The target is Type I restriction endonuclease subunit S from Treponema.

Target sequence: MTKDKEKNTAFEDIATINSGKRPENMQEGSFPLVGAGSVMGYISSYNYDDKTLVIGRVGTHGKVQRFNCKCWCSDNTLTIKSNFYEYSYFILKNIDYGLLNRGSTQPLITQTDIKNIPIFFEETEVKNFEKSASKLMNVYDLNRKELEKLAQLKQLIVSQIARQRKDNF

Starting nanobody, numbered sequentially rather than by an antibody scheme: QVQLVESGGGLVQAGGSLRLSCAASGFPVGDYRMYWYRQAPGKEREWVAAIEAGSGSTEYADSVKGRFTISRDNAKNTVYLQMNSLKPEDTAVYYCYVELDRIYWGQGTQVTVSA

The two are predicted to dock like this:
């Protein structure tokens, strides 16, 4: 692109930003416990059950997590919901964390910081982007899940080889 | 390597005080929200207190508010829990907790409050 589009509104105009919550208890279960940069375990309750984008308030700036399931987003997360899920993902991936420095080596990101991100929005253009991006990101998500499965299999094979060496020796 | 080591537990009479320590290694405690949890026999692990990254703002469970104080010393990379006016209901294993790339628990320190 030879020109950037003019930023004409704030991110909160197309998205709902909230903070996650401390888990009520830590009983193991089937729902992902979502931390600042990763799934950290599985617990028995959830506070989100639909398409959600998750970023860390501390620790893991630049990571944007994608969920469409029952999960618990911890109090170290900010959650973003939008009818423009992929456009919101793009906005979040491109945050300039240098502008959020408040005299700490790792600044705490607030809801207000995210709500006030200047964005370009024109309904027809953004809807067209969203439609095209959804097709690509569906393929990306499927490939990422397959890579995760292959990584798990690799770990099982490595562990099996280590046991075989111990047993034969 | 991330490690959390709790200490300072023991046996104390009701109305007494204890100070727990959580020595952390592998990350700076001032950059992350730090937590104390506890688990009484036969019960689920429950949240007790938290101290916020940066600002050091604190939060407490209702059952301990006004009696317990969480603090930290960034130079020693240590989090503390000052427990005053202890009650038999405070008897539990106390755990330090942090969320980094995954959850980390310490080994726990036993606090026993006799009537």
């Amino acid at each position: 692109m030879t020109k950037d589009k003019e930023k004409n509104t704030a991110f909160e105009d197309i998205a709902t930003i909230n903070s996650g919550k401390r888990p009520e208890n830590m009983q193991e279960g089937s729902f992902p416990l979502v931390g600042a940069g990763s799934v950290m375990g599985y617990i028995s309750s959830y506070n989100y059950d639909d398409k959600t984008l998750v970023i860390g308030r501390v620790g893991t700036h630049g990571k944007v997590q994608r969920f469409n399931c029952k999960c618990w987003c911890s109090d170290n997360t900010l959650t973003i919901k939008s009818n423009f899920y992929e456009y919101s993902y793009f906005i979040l991936k491109n945050i300039d964390y240098g502008l959020l420095n408040r005299g700490s080596t790792q600044p705490l990101i607030t809801q207000t910081d995210i709500k006030n991100i200047p964005i370009f929005f024109e309904e027809t253009e953004v809807k067209n982007f969203e439609k095209s991006a959804s097709k690509l990101m569906n393929v990306y998500d499927l490939n990422r899940k397959e890579l995760e499965k292959l990584a798990q299999l690799k770990q099982l094979i490595v562990s099996q080889i280590a046991r075989q060496r111990k047993d034969n020796f | 390597q991330v490690q959390l080591v709790e200490s300072g537990g023991g046996l104390v009479q009701a109305g007494g005080s204890l100070r727990l320590s959580c020595a952390a290694s592998g990350f700076p405690v001032g950059d992350y929200r730090m937590y104390w949890y506890r688990q009484a026999p036969g019960k689920e692990r429950e949240w007790v207190a938290a101290i916020e990254a940066g600002s050091g703002s604190t939060e407490y469970a209702d059952s301990v508010k006004g009696r317990f104080t969480i603090s930290r010393d960034n130079a020693k990379n240590t989090v503390y829990l000052q427990m005053n006016s202890l009650k038999p209901e405070d008897t539990a294993v106390y755990y330090c907790y942090v969320e980094l790339d995954r959850i980390y628990w310490g080994q726990g320190t036993q606090v026993t409050v006799s009537a």

All structures and binding changes described here were computed, not measured.

## Trial 1: Y35V

The starting design was the first template. Its CDR1 residue Tyr35 hydrogen-bonded to target Asp75 and Asn76 and rested against Asp75. Scoring Y35V suggested much poorer binding, and no reliable complex emerged. Valine is short and has no hydroxyl, so it presumably could replace neither the packing nor the bonds.

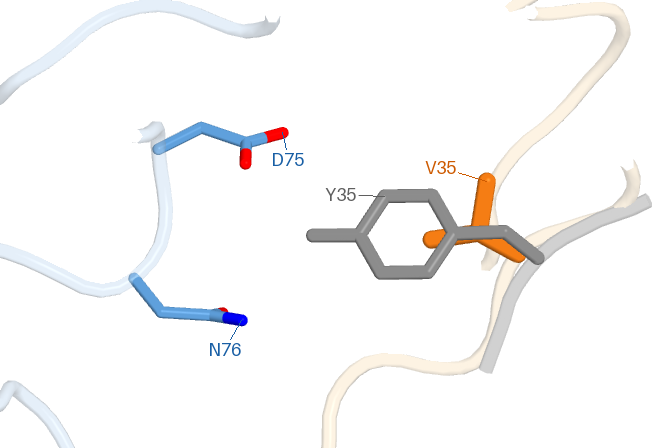
Y35V near target Asp75 and Asn76, with the old side chain gray, the new one orange and target residues blue. Only one of the repeated predictions is pictured each time, with dashes for its possible hydrogen bonds; the text goes by what most predictions agree on, which may be fewer bonds.

## Trial 2: R33Y

Binder Arg33, also in CDR1, formed a salt bridge with target Asp75 while lying near the like-charged target Arg57. Introduced into the template, R33Y produced a large loss in predicted binding. The variant could not be placed with confidence. Losing the salt bridge likely outweighed any relief from repulsion.

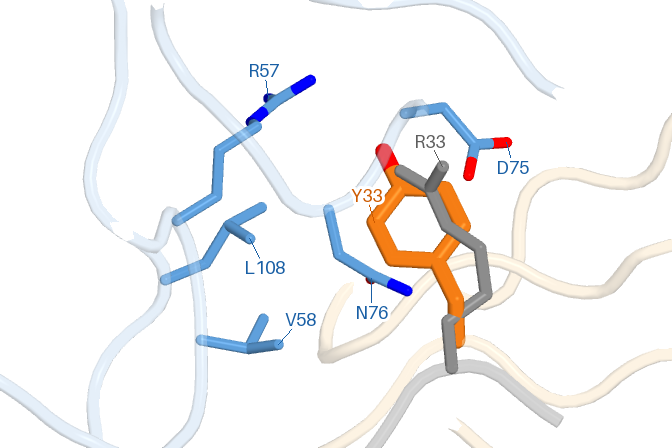
R33Y with target Arg57, Val58, Asp75, Asn76 and Leu108.

## Trial 3: Y32W and I103K

Binder Tyr32 only grazed target Gln106, while Ile103 in CDR3 packed against target Met40. The Y32W/I103K variant's predicted affinity sank far below the template's, and its pose was uncertain. A charged lysine may suit the nonpolar methionine poorly, but neither mutation was tested alone.

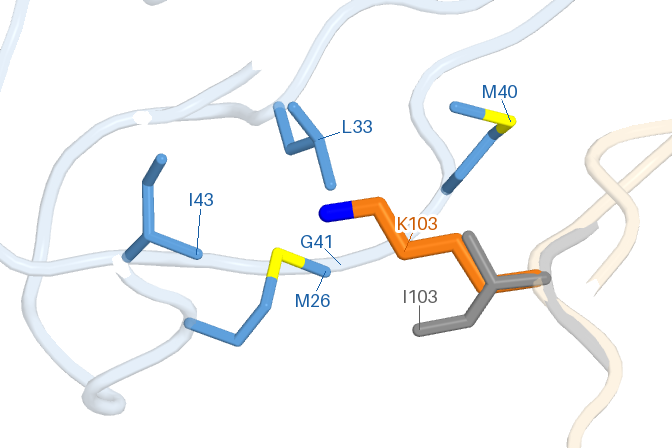
I103K laid onto the template's pose, with target Met26, Leu33, Met40, Gly41 and Ile43.

## Trial 4: I103P

This mutation put proline in place of the binder isoleucine lying against target Met40. The takeaway for I103P was that predicted binding deteriorated. Proline kept that contact, and binder Glu99 gained a hydrogen bond to the backbone of target Ala36, but binder Tyr97 lost its packing against target Met26. Proline's constrained backbone may have shifted CDR3.

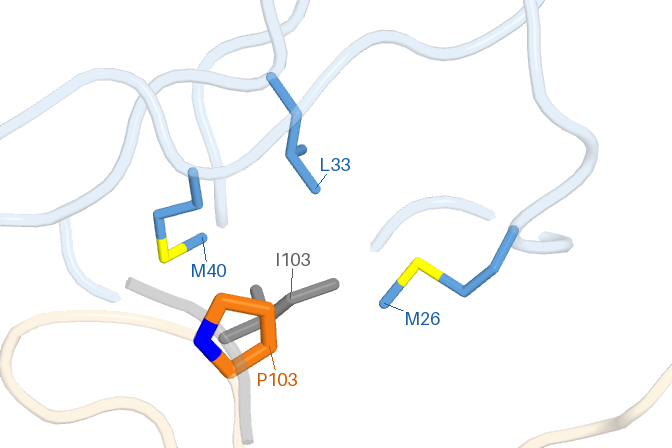
I103P with target Met26, Leu33 and Met40.

## Trial 5: E59M and D101A

Glu59 in CDR2 formed a salt bridge with target Arg22, and Asp101 in CDR3 made a backbone hydrogen bond to target Ser38. Scoring E59M with D101A suggested much poorer binding. No dependable pose resulted, and the loss of either carboxylate could have been responsible.

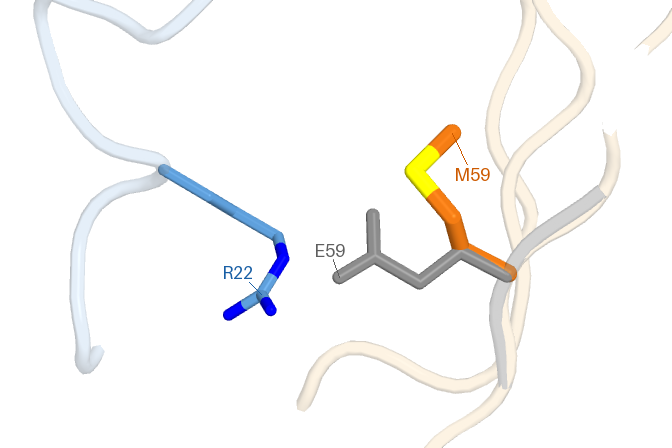
E59M laid onto the template's pose, beside target Arg22.

## Trial 6: R33K

Lysine replaced the binder arginine that paired with target Asp75 near target Arg57. Introduced into the template, R33K produced a gain in predicted binding and was carried forward. Lys33 kept both the salt bridge and the like-charged neighbor, while binder Glu59 lost its bridge to target Arg22. A more compact positive group may fit better here, although the contacts alone did not explain the gain.

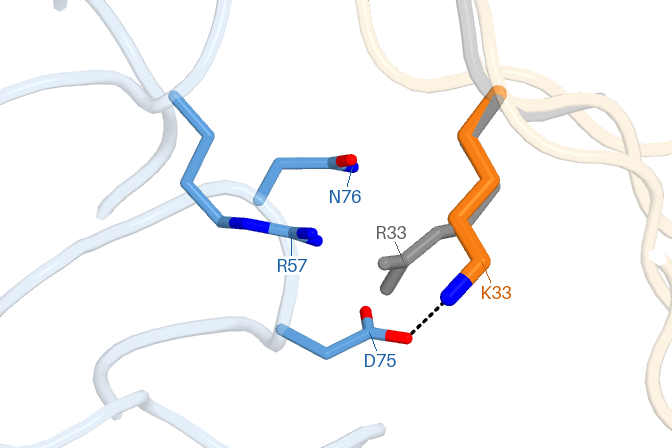
R33K with target Arg57, Asp75 and Asn76.

## Trial 7: K33R and D101G

Binder Lys33, paired with target Asp75, reverted to arginine, and binder Asp101, bonded to target Ser38, became glycine. This variant's computed affinity fell far below the template's, with no trustworthy pose. The reversion undid a favorable mutation, and glycine may also have loosened CDR3.

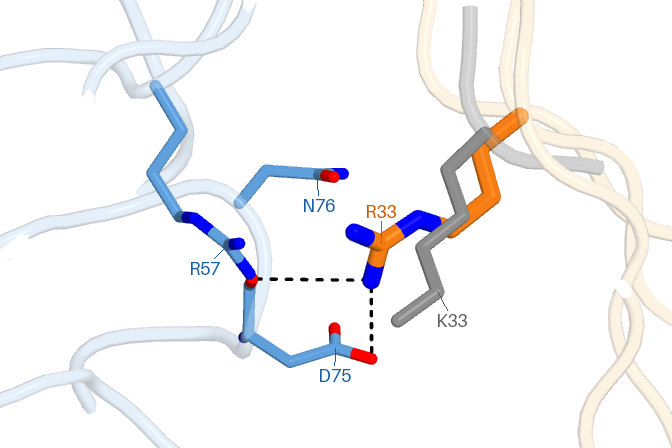
K33R with target Arg57, Asp75 and Asn76.

## Trial 8: D101I

Here binder Asp101, with its backbone hydrogen bond to target Ser38, changed alone. The takeaway for D101I was a steep decline in predicted binding. The bond survived, and binder Ile103 even gained contact with target Leu33, so the contacts did not account for the loss. Aspartate's charge or backbone preferences may have mattered.

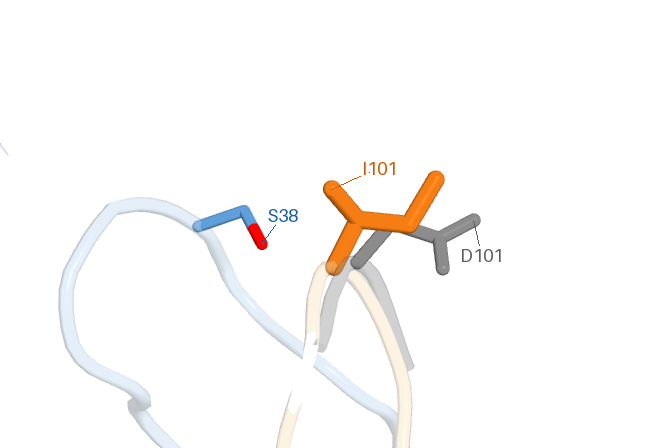
D101I beside target Ser38.

## Trial 9: D31E

Asp31 in CDR1 lay against target Gln106. Scoring D31E suggested essentially unchanged binding, and the template kept its aspartate. Glutamate preserved the charge and the contact, so the position apparently had room for a slightly longer acid.

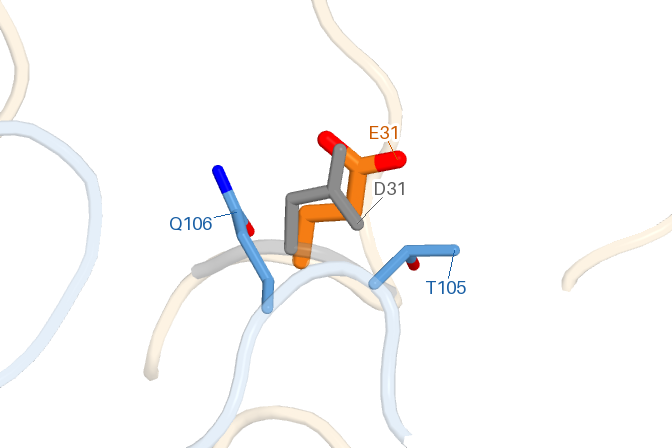
D31E with target Thr105 and Gln106.

## Trial 10: E59R and Y97F

Binder Glu59 now only brushed target Arg22, and Tyr97 in CDR3 rested on target Met26. Introduced together, E59R and Y97F produced a large loss in modelled binding. No convincing complex was found. Placing arginine near another arginine was a plausible cause, but the missing tyrosine hydroxyl could not be ruled out.

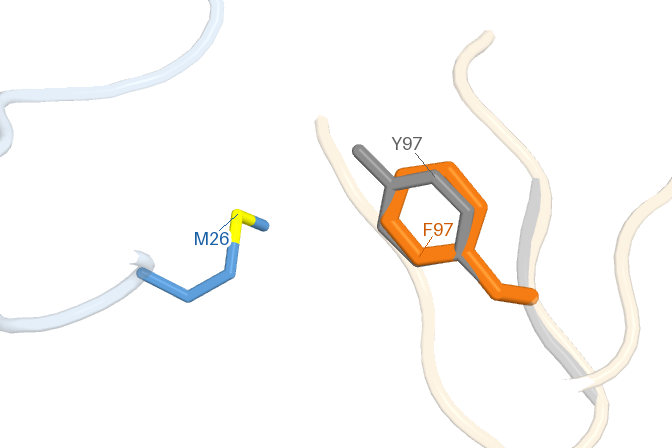
Y97F laid onto the template's pose, beside target Met26.

## Trial 11: D101G

Glycine again replaced binder Asp101, the partner of target Ser38, this time with binder Lys33 retained. The D101G variant's predicted affinity dropped far below the template's. The backbone bond persisted, and the nanobody framework gained hydrogen bonds to target Pro23 and Met26, but binder Tyr35 lost its packing against target Arg22. As with isoleucine, keeping the bond was not enough, which suggested that aspartate's side chain mattered, perhaps in shaping the loop.

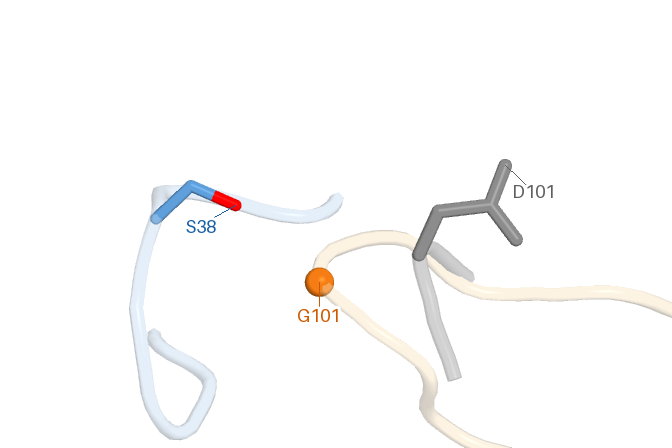
D101G beside target Ser38.

## Trial 12: D31Y

An aromatic ring replaced binder Asp31, which touched target Gln106. For D31Y, the takeaway was that predicted binding deteriorated sharply. Tyrosine still touched that glutamine, leaving the cause unclear. Since glutamate had been tolerated, the position may prefer negative charge or less bulk.

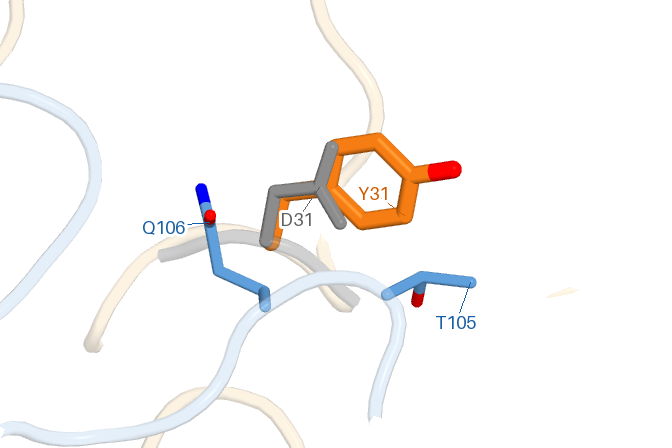
D31Y with target Thr105 and Gln106.

## Trial 13: D31E and L100F

Binder Asp31 met target Gln106, while Leu100 in CDR3 skimmed target Ser38 and Met40. Scoring D31E with L100F suggested better binding, and both entered the template. Glu31 kept its contact and Phe100 hardly reached target Met40, but the backbones of binder Ile103 and that methionine formed a new hydrogen bond. Because D31E alone had been neutral, phenylalanine probably drove the gain, alone or with glutamate, perhaps by settling CDR3.

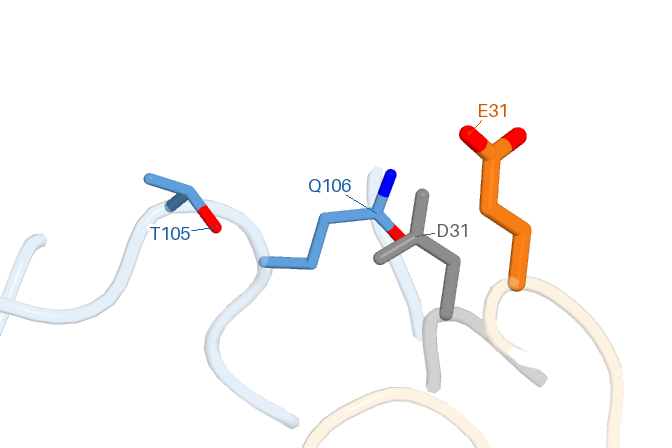
D31E with target Thr105 and Gln106.

## Trial 14: Y35S and F100M

Binder Tyr35 packed against target Arg22 and Asp75 and hydrogen-bonded to target Asp75 and Asn76, whereas binder Phe100 only grazed target Met40. Introduced into the template, Y35S and F100M produced a heavy loss in predicted binding, and the pose became unreliable. The resemblance to Y35V implicated the lost tyrosine, though F100M may have contributed.

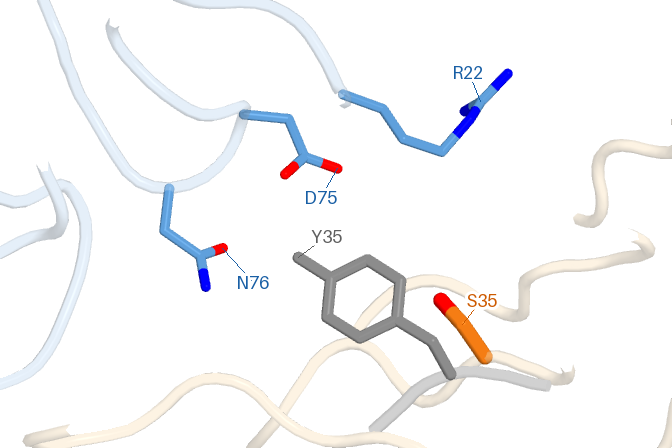
Y35S with target Arg22, Asp75 and Asn76.

## Trial 15: E99I

Glu99 in CDR3 lay against target Met40 and hydrogen-bonded to target Ser74 and Asn76, close to the negative target Asp75. The E99I variant's expected affinity sank far below the template's, with no credible placement. Isoleucine's side chain cannot make those bonds, which apparently mattered more than the nearby repulsion.

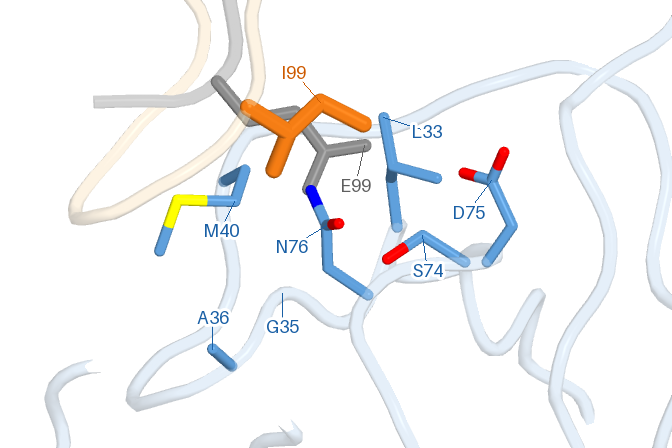
E99I with target residues including Met40, Ser74, Asp75 and Asn76.

## Trial 16: R102V

Arg102 in CDR3 leaned on target Met40. The takeaway for R102V was much weaker predicted binding. Valine scarcely reached the methionine, although binder Ile103 gained contact with target Leu33. Arginine's long side chain probably supplied packing that a short, branched one could not.

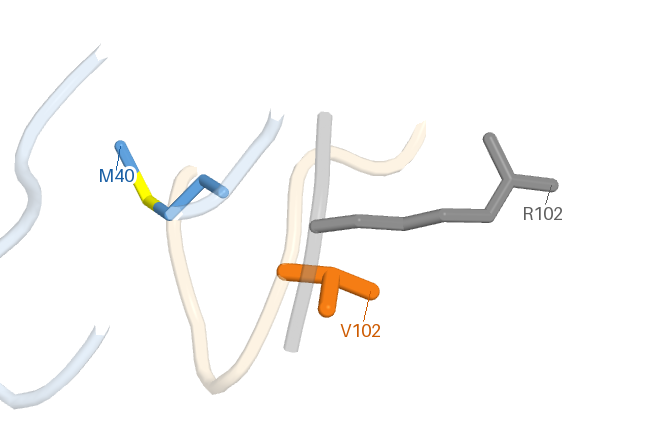
R102V beside target Met40.

## Trial 17: F100T

Binder Phe100 had only a glancing contact with target Met40. Scoring F100T suggested far poorer binding. Threonine touched just as lightly, so direct contacts offered no explanation. With phenylalanine apparently also preferred over leucine, a large aromatic residue may have supported the loop's own shape.

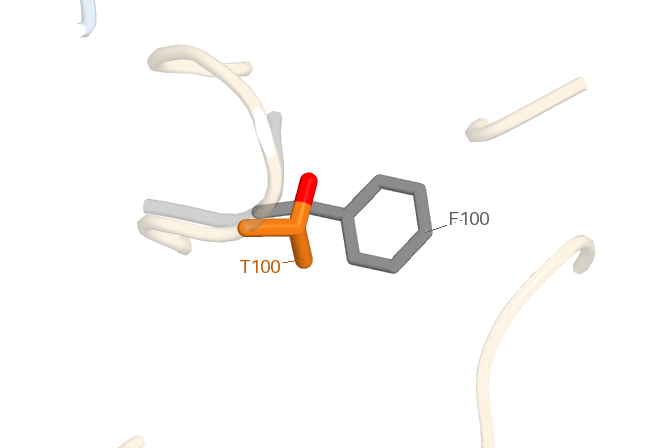
F100T, with no target residue close enough to be drawn.

## Trial 18: I103M

Binder Ile103 packed against target Met40 and shared a backbone hydrogen bond with it. Introduced into the template, I103M produced a gain in predicted binding and was kept. Methionine preserved both interactions and also reached target Leu33 and Gly41. Binder Tyr37 and Arg45 gained hydrogen bonds to the backbones of target Pro23 and Met26, respectively, and binder Lys33 now packed against target Asp75. A flexible, unbranched side chain likely fitted this nonpolar patch better than isoleucine or proline.

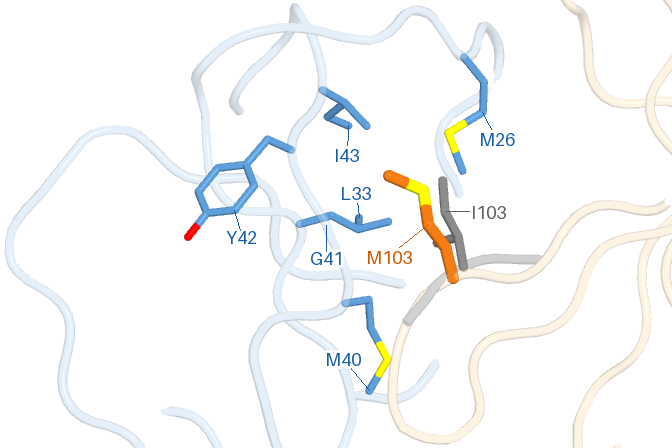
I103M with target Met26, Leu33, Met40, Gly41, Tyr42 and Ile43.

## What the predictions favored

The best design carried D31E, R33K, L100F and I103M. Its interface was modelled with confidence, and its predicted binding was far better than the starting nanobody's.

Final sequence: QVQLVESGGGLVQAGGSLRLSCAASGFPVGEYKMYWYRQAPGKEREWVAAIEAGSGSTEYADSVKGRFTISRDNAKNTVYLQMNSLKPEDTAVYYCYVEFDRMYWGQGTQVTVSA

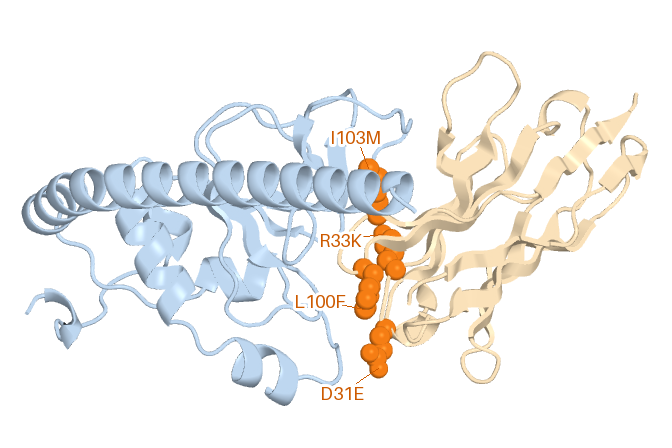
The final complex, with the target pale blue, the binder pale orange and the side chains that differ from the start as orange spheres.

Around target Ser74, Asp75 and Asn76, the predictions favored polar partners on the binder: a positive residue at position 33, preferably lysine, and hydrogen bonds from Tyr35 and Glu99. Around target Leu33 and Met40, they favored long side chains able to pack, namely binder Arg102 and Met103. Binder Tyr37, Tyr97 and Trp105 covered target Met26, while binder Trp47 and Glu59 engaged target Arg22, although none of these was varied alone.

The predictions also favored an acid at binder position 31, phenylalanine at 100 and aspartate at 101, for reasons the contacts did not reveal. The binder changes to avoid were removing the charge at 31, 33, 99 or 101, shrinking the side chain at 35, 100 or 102, and placing proline at 103.